The target is a PadR family transcriptional regulator from an unclassified Vulcanisaeta, possibly just one domain of it. The site spans helical residues, including Gly33, Tyr34 and much of the stretch from Asn50 to Leu57, a loop from Asn47 to Thr49, and strand residues Ser74, Lys75 and Tyr77.

Target sequence: MSQKALNRLMAKLTKENLWIYVVKLLMERPMYGYEIAREVRERFNINITNVGVYVVLYKMERDGLVETFMSDGSKMYRLSRKPWSFG

Starting nanobody: QVQLVESGGGLVQAGGSLRLSCAASRRFFDFLPFAWFRQAPGKEREFVAKIGPSGGSTTYGDSVKGRFTISRDNAEYLVYLQMDSLKPEDTAVYYCAASDRDPDSPRPEDYDYWGQGTQVTVSS

Predicted complex (target, then binder):
């Protein structure tokens, strides 16, 4: 699937699949939460609020998909290095 | 919910200084740009200052530029407005506001969360 077609599909699937976009961004590098929100809006054309992105990241951290660390006094996010579990 | 609570208002003589504080909800703080607005009696809310989520992007209204400084403390979840060289024209209720987006313009309509306001009175 082309990047363009993937972006259109993800835009139609709404906030329920926002975590996929977050994974895609964090595969490139760790990011601050506001950075993730900006990148999601700009690169994937998803109309999501900053608070909405926070909720997704909170759930992803709770579920072990991402982890956080402090950088320059603010929380950064990265993909968890632990194996993901399905169950 | 994003909750904002202003403090630090009061009565001050012209030429004096005052620092306002805005306590914000911990969960969302790092994700939000913040602004200060003010409203004098009989007037519309006026943009005072804006600060981006990283703290490095600040914007000021023309009437306060050079006299007011906005800052944020991400560790304590506080936004500040340092007001120096105060004038009677600065008398107003000052509001802390936050946006779910990074607004391009300083319009009140672009801000989603508002505090209750704190009164600043500058006497001649």
């Amino acid at each position: 699937m082309s990047q363009k077609a993937l972006n259109r599909l993800m835009a139609k699937l709404t906030k329920e699949n926002l975590w996929i976009y977050v994974v895609k961004l964090l595969m490139e590098r760790p990011m601050y939460g506001y950075e993730i929100a900006r990148e999601v809006r700009e690169r994937f054309n998803i109309n999501i609020t900053n608070v909405g992105v926070y909720v997704v990241l909170y759930k992803m951290e709770r579920d072990g998909l991402v982890e956080t660390f402090m950088s320059d006094g603010s929380k950064m996010y990265r993909l968890s290095r632990k194996p993901w579990s399905f169950g | 919910q994003v909750q904002l609570v202003e403090s630090g208002g009061g009565l001050v003589q012209a030429g004096g200084s005052l620092r306002l504080s805005c306590a914000a909800s911990r969960r969302f703080f790092d994700f939000l740009p913040f602004a200060w607005f003010r409203q004098a009696p009989g007037k519309e809310r006026e943009f005072v200052a804006k600060i981006g989520p990283s703290g490095g992007s600040t914007t000021y209204g023309d009437s306060v530029k050079g006299r007011f400084t906005i800052s944020r403390d991400n560790a304590e979840y506080l936004v500040y407005l340092q007001m120096d060289s105060l004038k009677p024209e600065d008398t107003a209720v000052y509001y802390c506001a936050a946006s779910d987006r990074d607004p391009d313009s300083p319009r009140p309509e672009d801000y989603d969360y508002w505090g209750q306001g704190t009164q600043v009175t500058v006497s001649s």

Every structure and outcome here is a computational prediction, and none comes from an experiment. Numbering runs sequentially along each chain. Substitutions are always in the nanobody, and target residues are marked as such. Each mutant is compared with the working design, the best so far.

Problem: In CDR1, Phe31 packs against target Gly33, Val53, Tyr54, Leu57 and Tyr77, and its backbone hydrogen-bonds to target Asn50. In CDR2, Ser54 rests on target Tyr34. What happens with valine in place of Phe31 and alanine in place of Ser54?

Solution: The modelled interaction gets much weaker, with no reliable pose. Valine is probably too small to span the ring's contacts, though alanine may contribute.

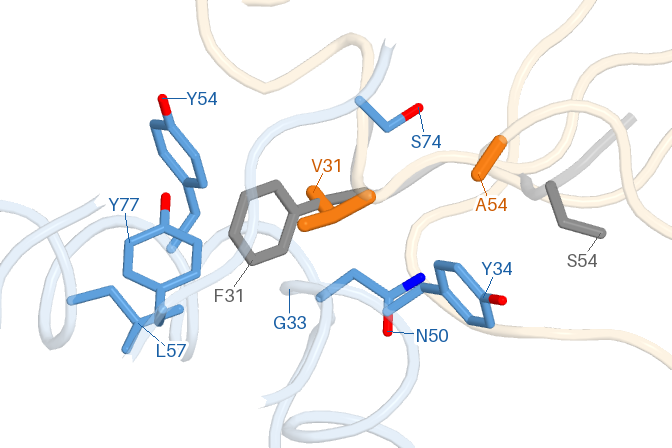
Val31 and Ala54 near target Tyr34, Tyr54 and Tyr77, with old side chains gray, new ones orange and target residues blue. Throughout, dashed lines are the polar contacts of just the one model drawn; the text counts only contacts that most of the models share.

Problem: In CDR1, Phe28 lies against target Val51 and Tyr54, while Pro33 grazes target Asn50. What about proline in place of Phe28 and valine in place of Pro33?

Solution: Computed binding goes down, and the pose is uncertain. Adding one proline and removing another may reshape the loop.

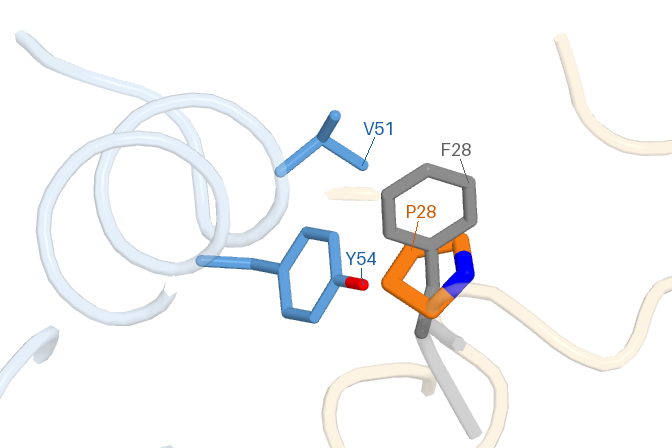
Proline at 28, with target Val51 and Tyr54.

Problem: Phe28 contacts target Val51 and Tyr54, and Asp30 brushes target Tyr34, Ser74 and Lys75. How does tryptophan in place of Phe28 fare with asparagine in place of Asp30?

Solution: The mutant ranks lower and has no dependable pose. Extra bulk or the loss of a negative charge near the lysine could be responsible.

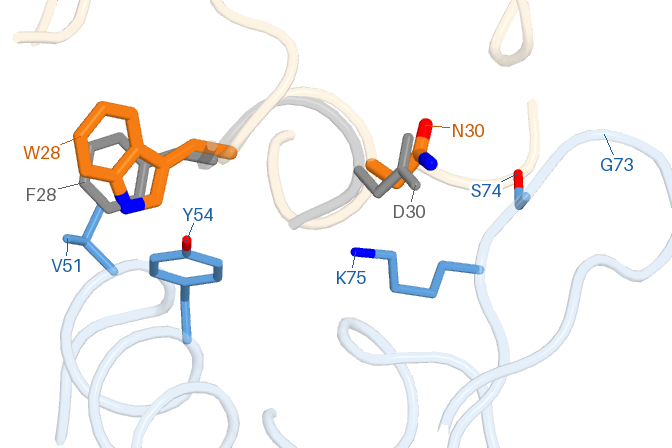
Trp28 and Asn30, with target Val51, Tyr54, Ser74 and Lys75.

Problem: Leu32 in CDR1 makes only faint contact with target Asn50. What does glutamine in place of Leu32 do?

Solution: It is predicted to impair binding greatly, leaving the pose unresolved. So faint a contact cannot explain this, but leucine may support the loop from within.

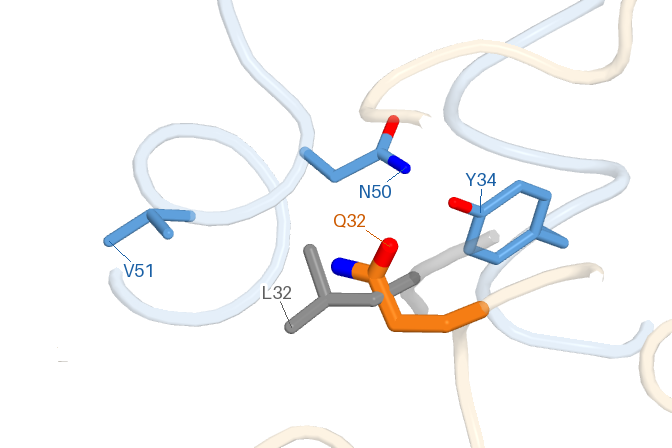
Glutamine at 32, with target Tyr34, Asn50 and Val51.

Problem: What about the shorter asparagine in place of Leu32, at the same spot beside target Asn50?

Solution: This mutant is less likely to bind, by the model, and again lacks a reliable pose. The drop is smaller, but both amides suggest that polarity suits this position poorly.

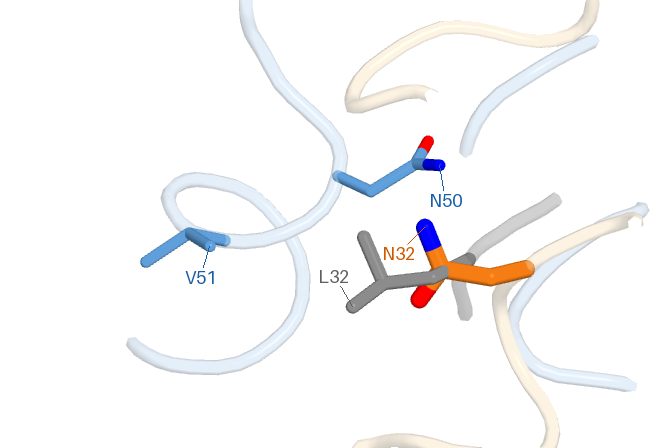
Asparagine at 32, with target Asn50 and Val51.

Problem: Ser54 rests on target Tyr34, and Asp102 in CDR3 skims target Arg41 and Asn50. What follows from glycine in place of Ser54 and glutamine in place of Asp102?

Solution: The modelled interaction gets stronger, and this becomes the working design. Gly54 only grazes target Tyr34, and Gln102 has no lasting contact. However, the backbones of Ser99 and Arg101 gain hydrogen bonds to target Asn50, while Asp100 trades one of its backbone bonds for a side-chain bond to that residue's backbone. CDR3 seems to settle better, though neither substitution can be credited alone.

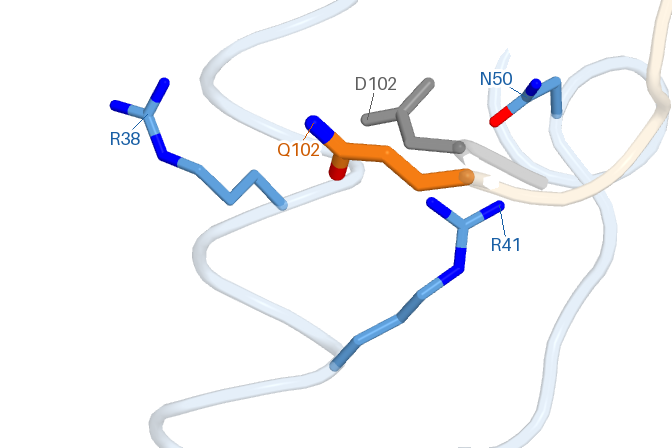
Glutamine at 102, with target Arg38, Arg41 and Asn50.

Problem: Phe28 still packs against target Val51 and Tyr54. What is the effect of valine in place of Phe28?

Solution: Computed binding goes up, and valine is carried forward. It keeps the contact with target Tyr54 and gives up target Val51, while Asp30 now packs on target Ser74. A compact hydrophobic side chain may let CDR1 seat more comfortably.

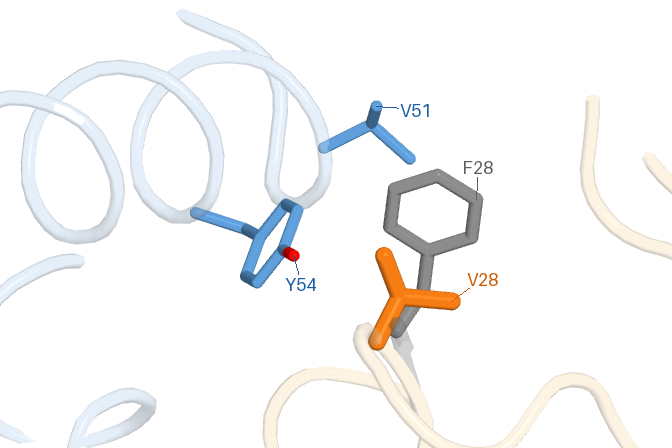
Valine at 28, with target Val51 and Tyr54.

Problem: Ser99 hydrogen-bonds through its backbone to target Asn50. How does aspartate in place of Ser99 perform?

Solution: It ranks far lower. Its own bond survives, but Arg101 loses its bond to target Asn50, and Asp30 no longer packs on target Ser74. A larger, charged side chain may disturb the loops.

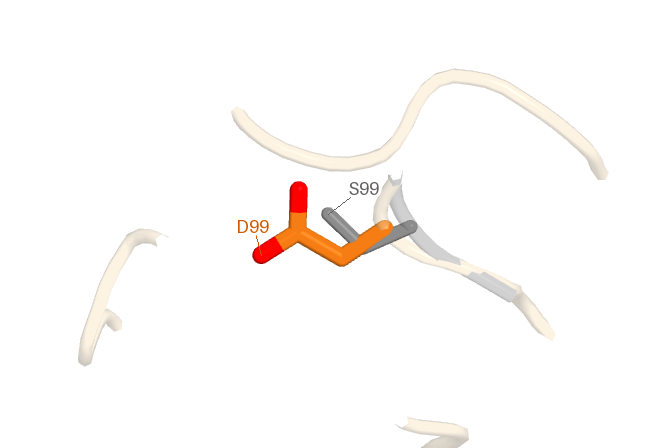
Aspartate at 99, with no target residue near enough to draw.

Problem: Arg27 in CDR1 leans on target Tyr54, and Ser99 bonds to target Asn50. What happens with methionine in place of Arg27 and tyrosine in place of Ser99?

Solution: Predicted binding falls sharply. Met27 retains the packing, but Tyr99 hardly reaches target Asn50, and the same Asp30 and Arg101 contacts disappear. The repeated pattern suggests limited room at 99, although methionine's part is unknown.

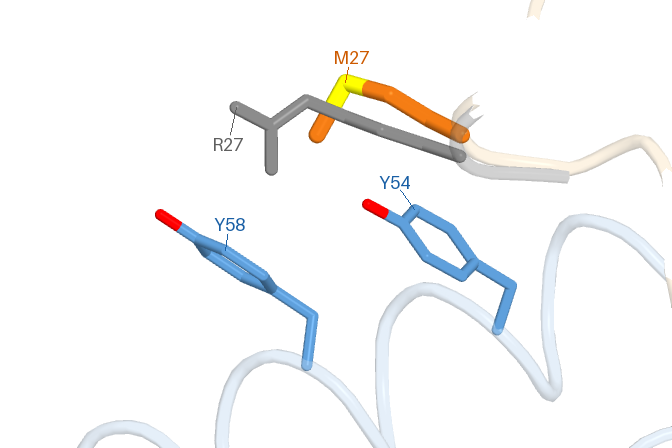
Methionine at 27, with target Tyr54 and Tyr58.

Problem: Leu32 grazes target Asn50. Asp100 packs on target Thr49 and Val51 and hydrogen-bonds to the backbone of target Asn50 and Val51. What about asparagine in place of Leu32 with glutamate in place of Asp100?

Solution: The pair is much less likely to bind, by the model, and no clear pose emerges. Asn32 was already unfavorable alone, and glutamate may overshoot the backbone groups that aspartate reaches.

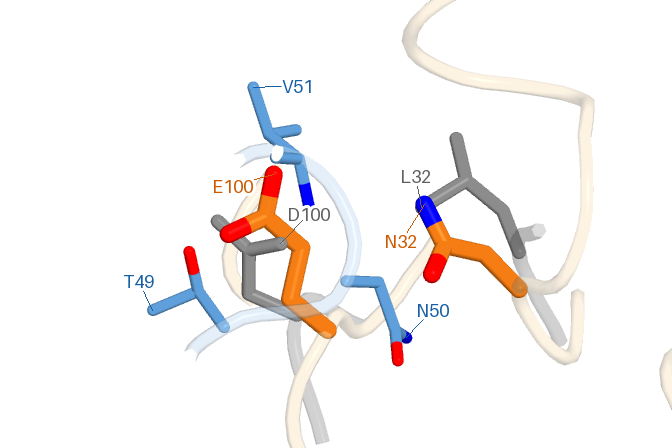
Asn32 and Glu100 overlaid on the earlier pose, with target Thr49, Asn50 and Val51.

Problem: Asp30 packs on target Ser74 and bonds to the backbone of target Lys75, while Asp100 holds target Thr49 to Val51. What results from tyrosine in place of Asp30 and arginine in place of Asp100?

Solution: Computed binding goes down steeply, without a trustworthy pose. Both replacements are bulky and remove a carboxylate, probably disrupting hydrogen bonds to the target backbone.

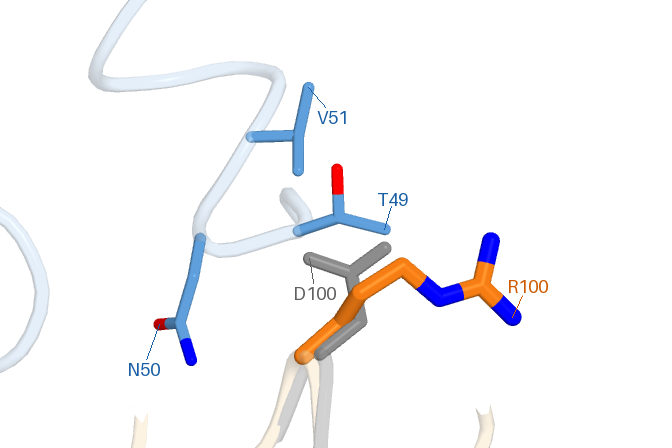
Arg100 overlaid on the earlier pose, with target Thr49, Asn50 and Val51.

Problem: Leu32 lightly touches target Asn50, and Pro53 in CDR2 sits against target Tyr34. How do isoleucine in place of Leu32 and aspartate in place of Pro53 fare?

Solution: They rank far lower, with the pose in doubt. Aspartate may be a poor partner for the aromatic ring, or isoleucine's different branching may fit badly.

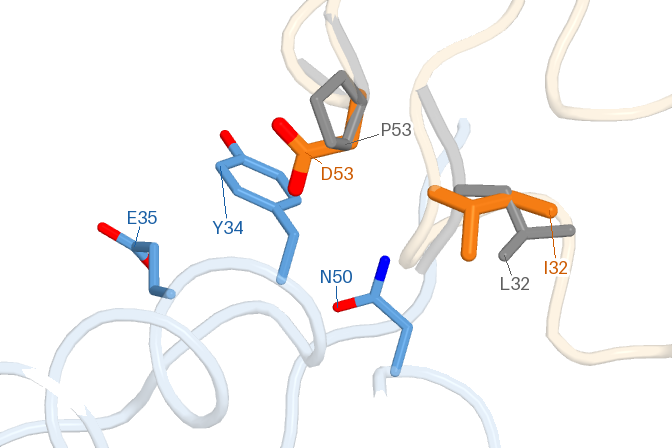
Ile32 and Asp53 overlaid on the earlier pose, with target Tyr34, Glu35 and Asn50.

Problem: In CDR3, Asp110 has no persistent target contact, and Tyr113 just brushes target Val51. What about asparagine in place of Asp110 and phenylalanine in place of Tyr113?

Solution: The pair is predicted to improve binding and joins the working design. Contacts at both positions are unchanged, but Arg101 gains a hydrogen bond to the backbone of target Ile48. The benefit is probably indirect, and either substitution could supply it.

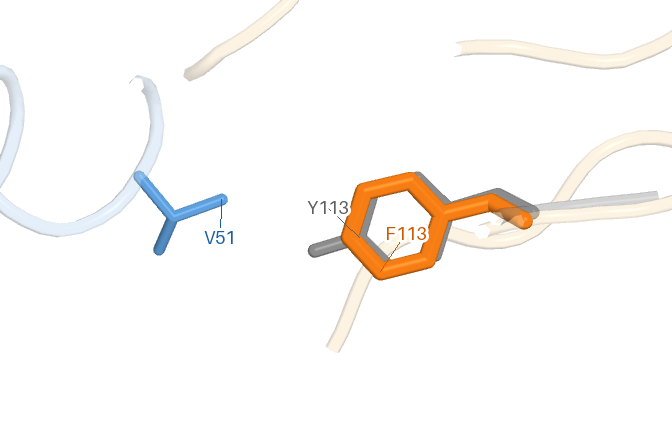
Phenylalanine at 113, with target Val51.

Problem: Val28 packs on target Tyr54, and Asp100 engages target Thr49 to Val51. What comes of glycine in place of Val28 and glutamate in place of Asp100?

Solution: The modelled interaction becomes far weaker, and the pose is unreliable. Glycine removes a packing side chain, and glutamate may again be too long.

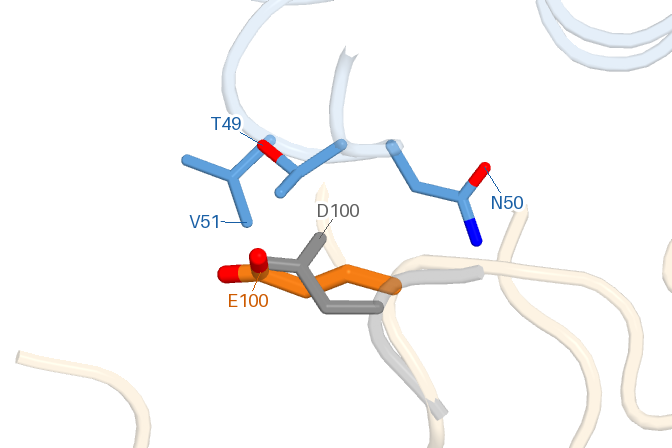
Glu100 overlaid on the earlier pose, with target Thr49, Asn50 and Val51.

Problem: Arg27 contacts target Tyr54, and Leu32 skims target Asn50. What happens with proline in place of Arg27 and asparagine in place of Leu32?

Solution: Predicted binding drops a long way. Pro27 keeps the packing, and Asn32 hydrogen-bonds to target Asn50. But Phe31 exchanges its packing on target Tyr77 for target Asn50, and Ser99 loses its bond. The new hydrogen bond apparently cannot pay for this rearrangement.

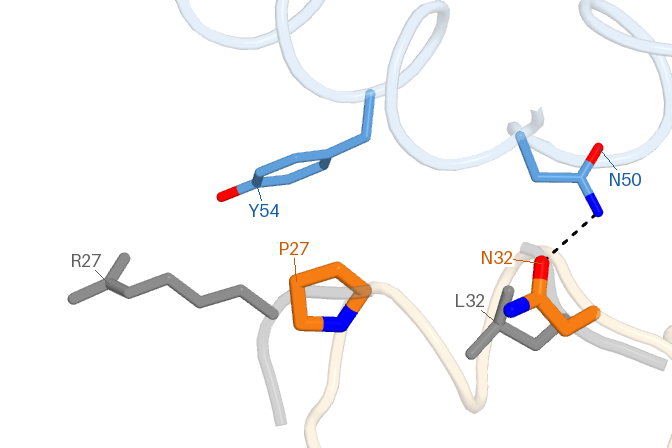
Pro27 and Asn32, with target Asn50 and Tyr54.

Problem: Phe31 covers the patch around target Tyr54, and Asp100 bonds to target Asn50 and Val51. How does serine in place of Phe31 fare with valine in place of Asp100?

Solution: This mutant ranks much lower and yields no convincing pose. Serine offers little packing surface and valine has no hydrogen-bonding side chain, so both contact centers probably suffer.

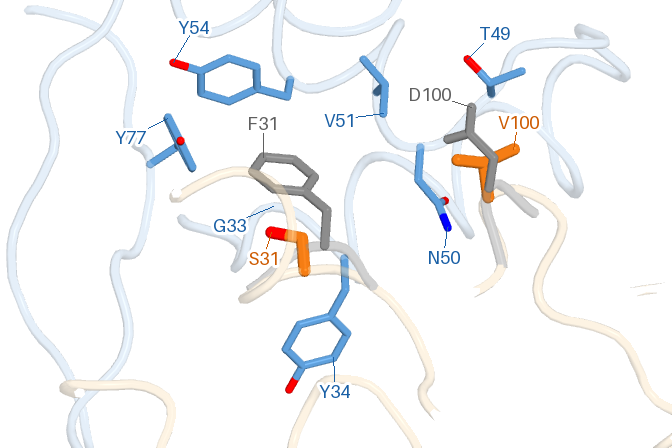
Ser31 and Val100 overlaid on the earlier pose, with target Asn50, Val51, Tyr54 and Tyr77.

Problem: At those same two contacts, what about leucine in place of Phe31 and glycine in place of Asp100?

Solution: Binding is predicted to be greatly impaired, again with an uncertain pose. Leucine may not match the flat ring, and glycine removes the carboxylate, but the two effects cannot be separated.

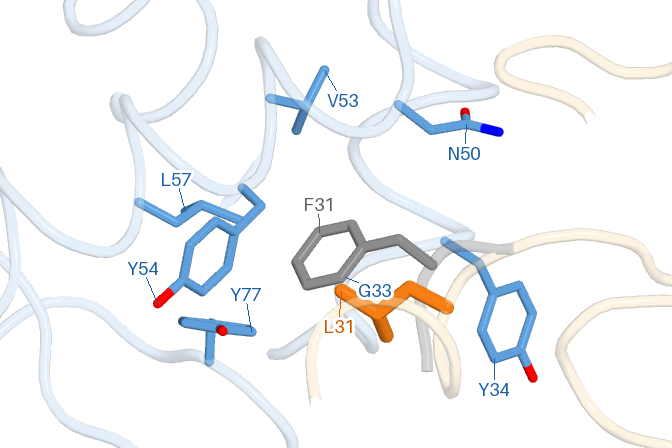
Leu31 overlaid on the earlier pose, with target Gly33, Val53, Tyr54, Leu57 and Tyr77.

The best design carries Val28, Gly54, Gln102, Asn110 and Phe113. It ranks far above the start, and its predicted interface is confident.

Final nanobody: QVQLVESGGGLVQAGGSLRLSCAASRRVFDFLPFAWFRQAPGKEREFVAKIGPGGGSTTYGDSVKGRFTISRDNAEYLVYLQMDSLKPEDTAVYYCAASDRQPDSPRPENYDFWGQGTQVTVSS

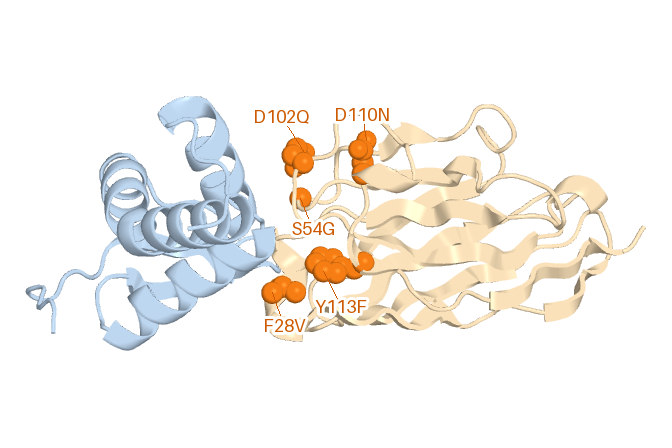
The final complex, with the target pale blue, the nanobody pale orange and the changed side chains as orange spheres.

For this target, the predictions favor an aromatic Phe31 across the patch formed by target Gly33, Val53, Tyr54, Leu57 and Tyr77, and a short, acidic Asp100 bonding to the backbone of target Asn50 and Val51. Both were only replaced alongside other substitutions, so their importance is inferred.

Around them, Arg27 and a compact Val28 pack on target Tyr54, Pro53 meets target Tyr34, and framework Asn74 bonds to target Ser74. A small Ser99 and Arg101 add backbone bonds to target Asn50. Arg101 also bonds to target Asn47 and Ile48, despite lying near the like charge of target Arg41.

The predictions argue against amides in place of Leu32, bulk or negative charge at 99, and combinations that sacrifice Phe31 or Asp100. They favor trimming position 28 to valine and adjusting peripheral residues in ways that preserve the hydrogen bonds around target Asn50.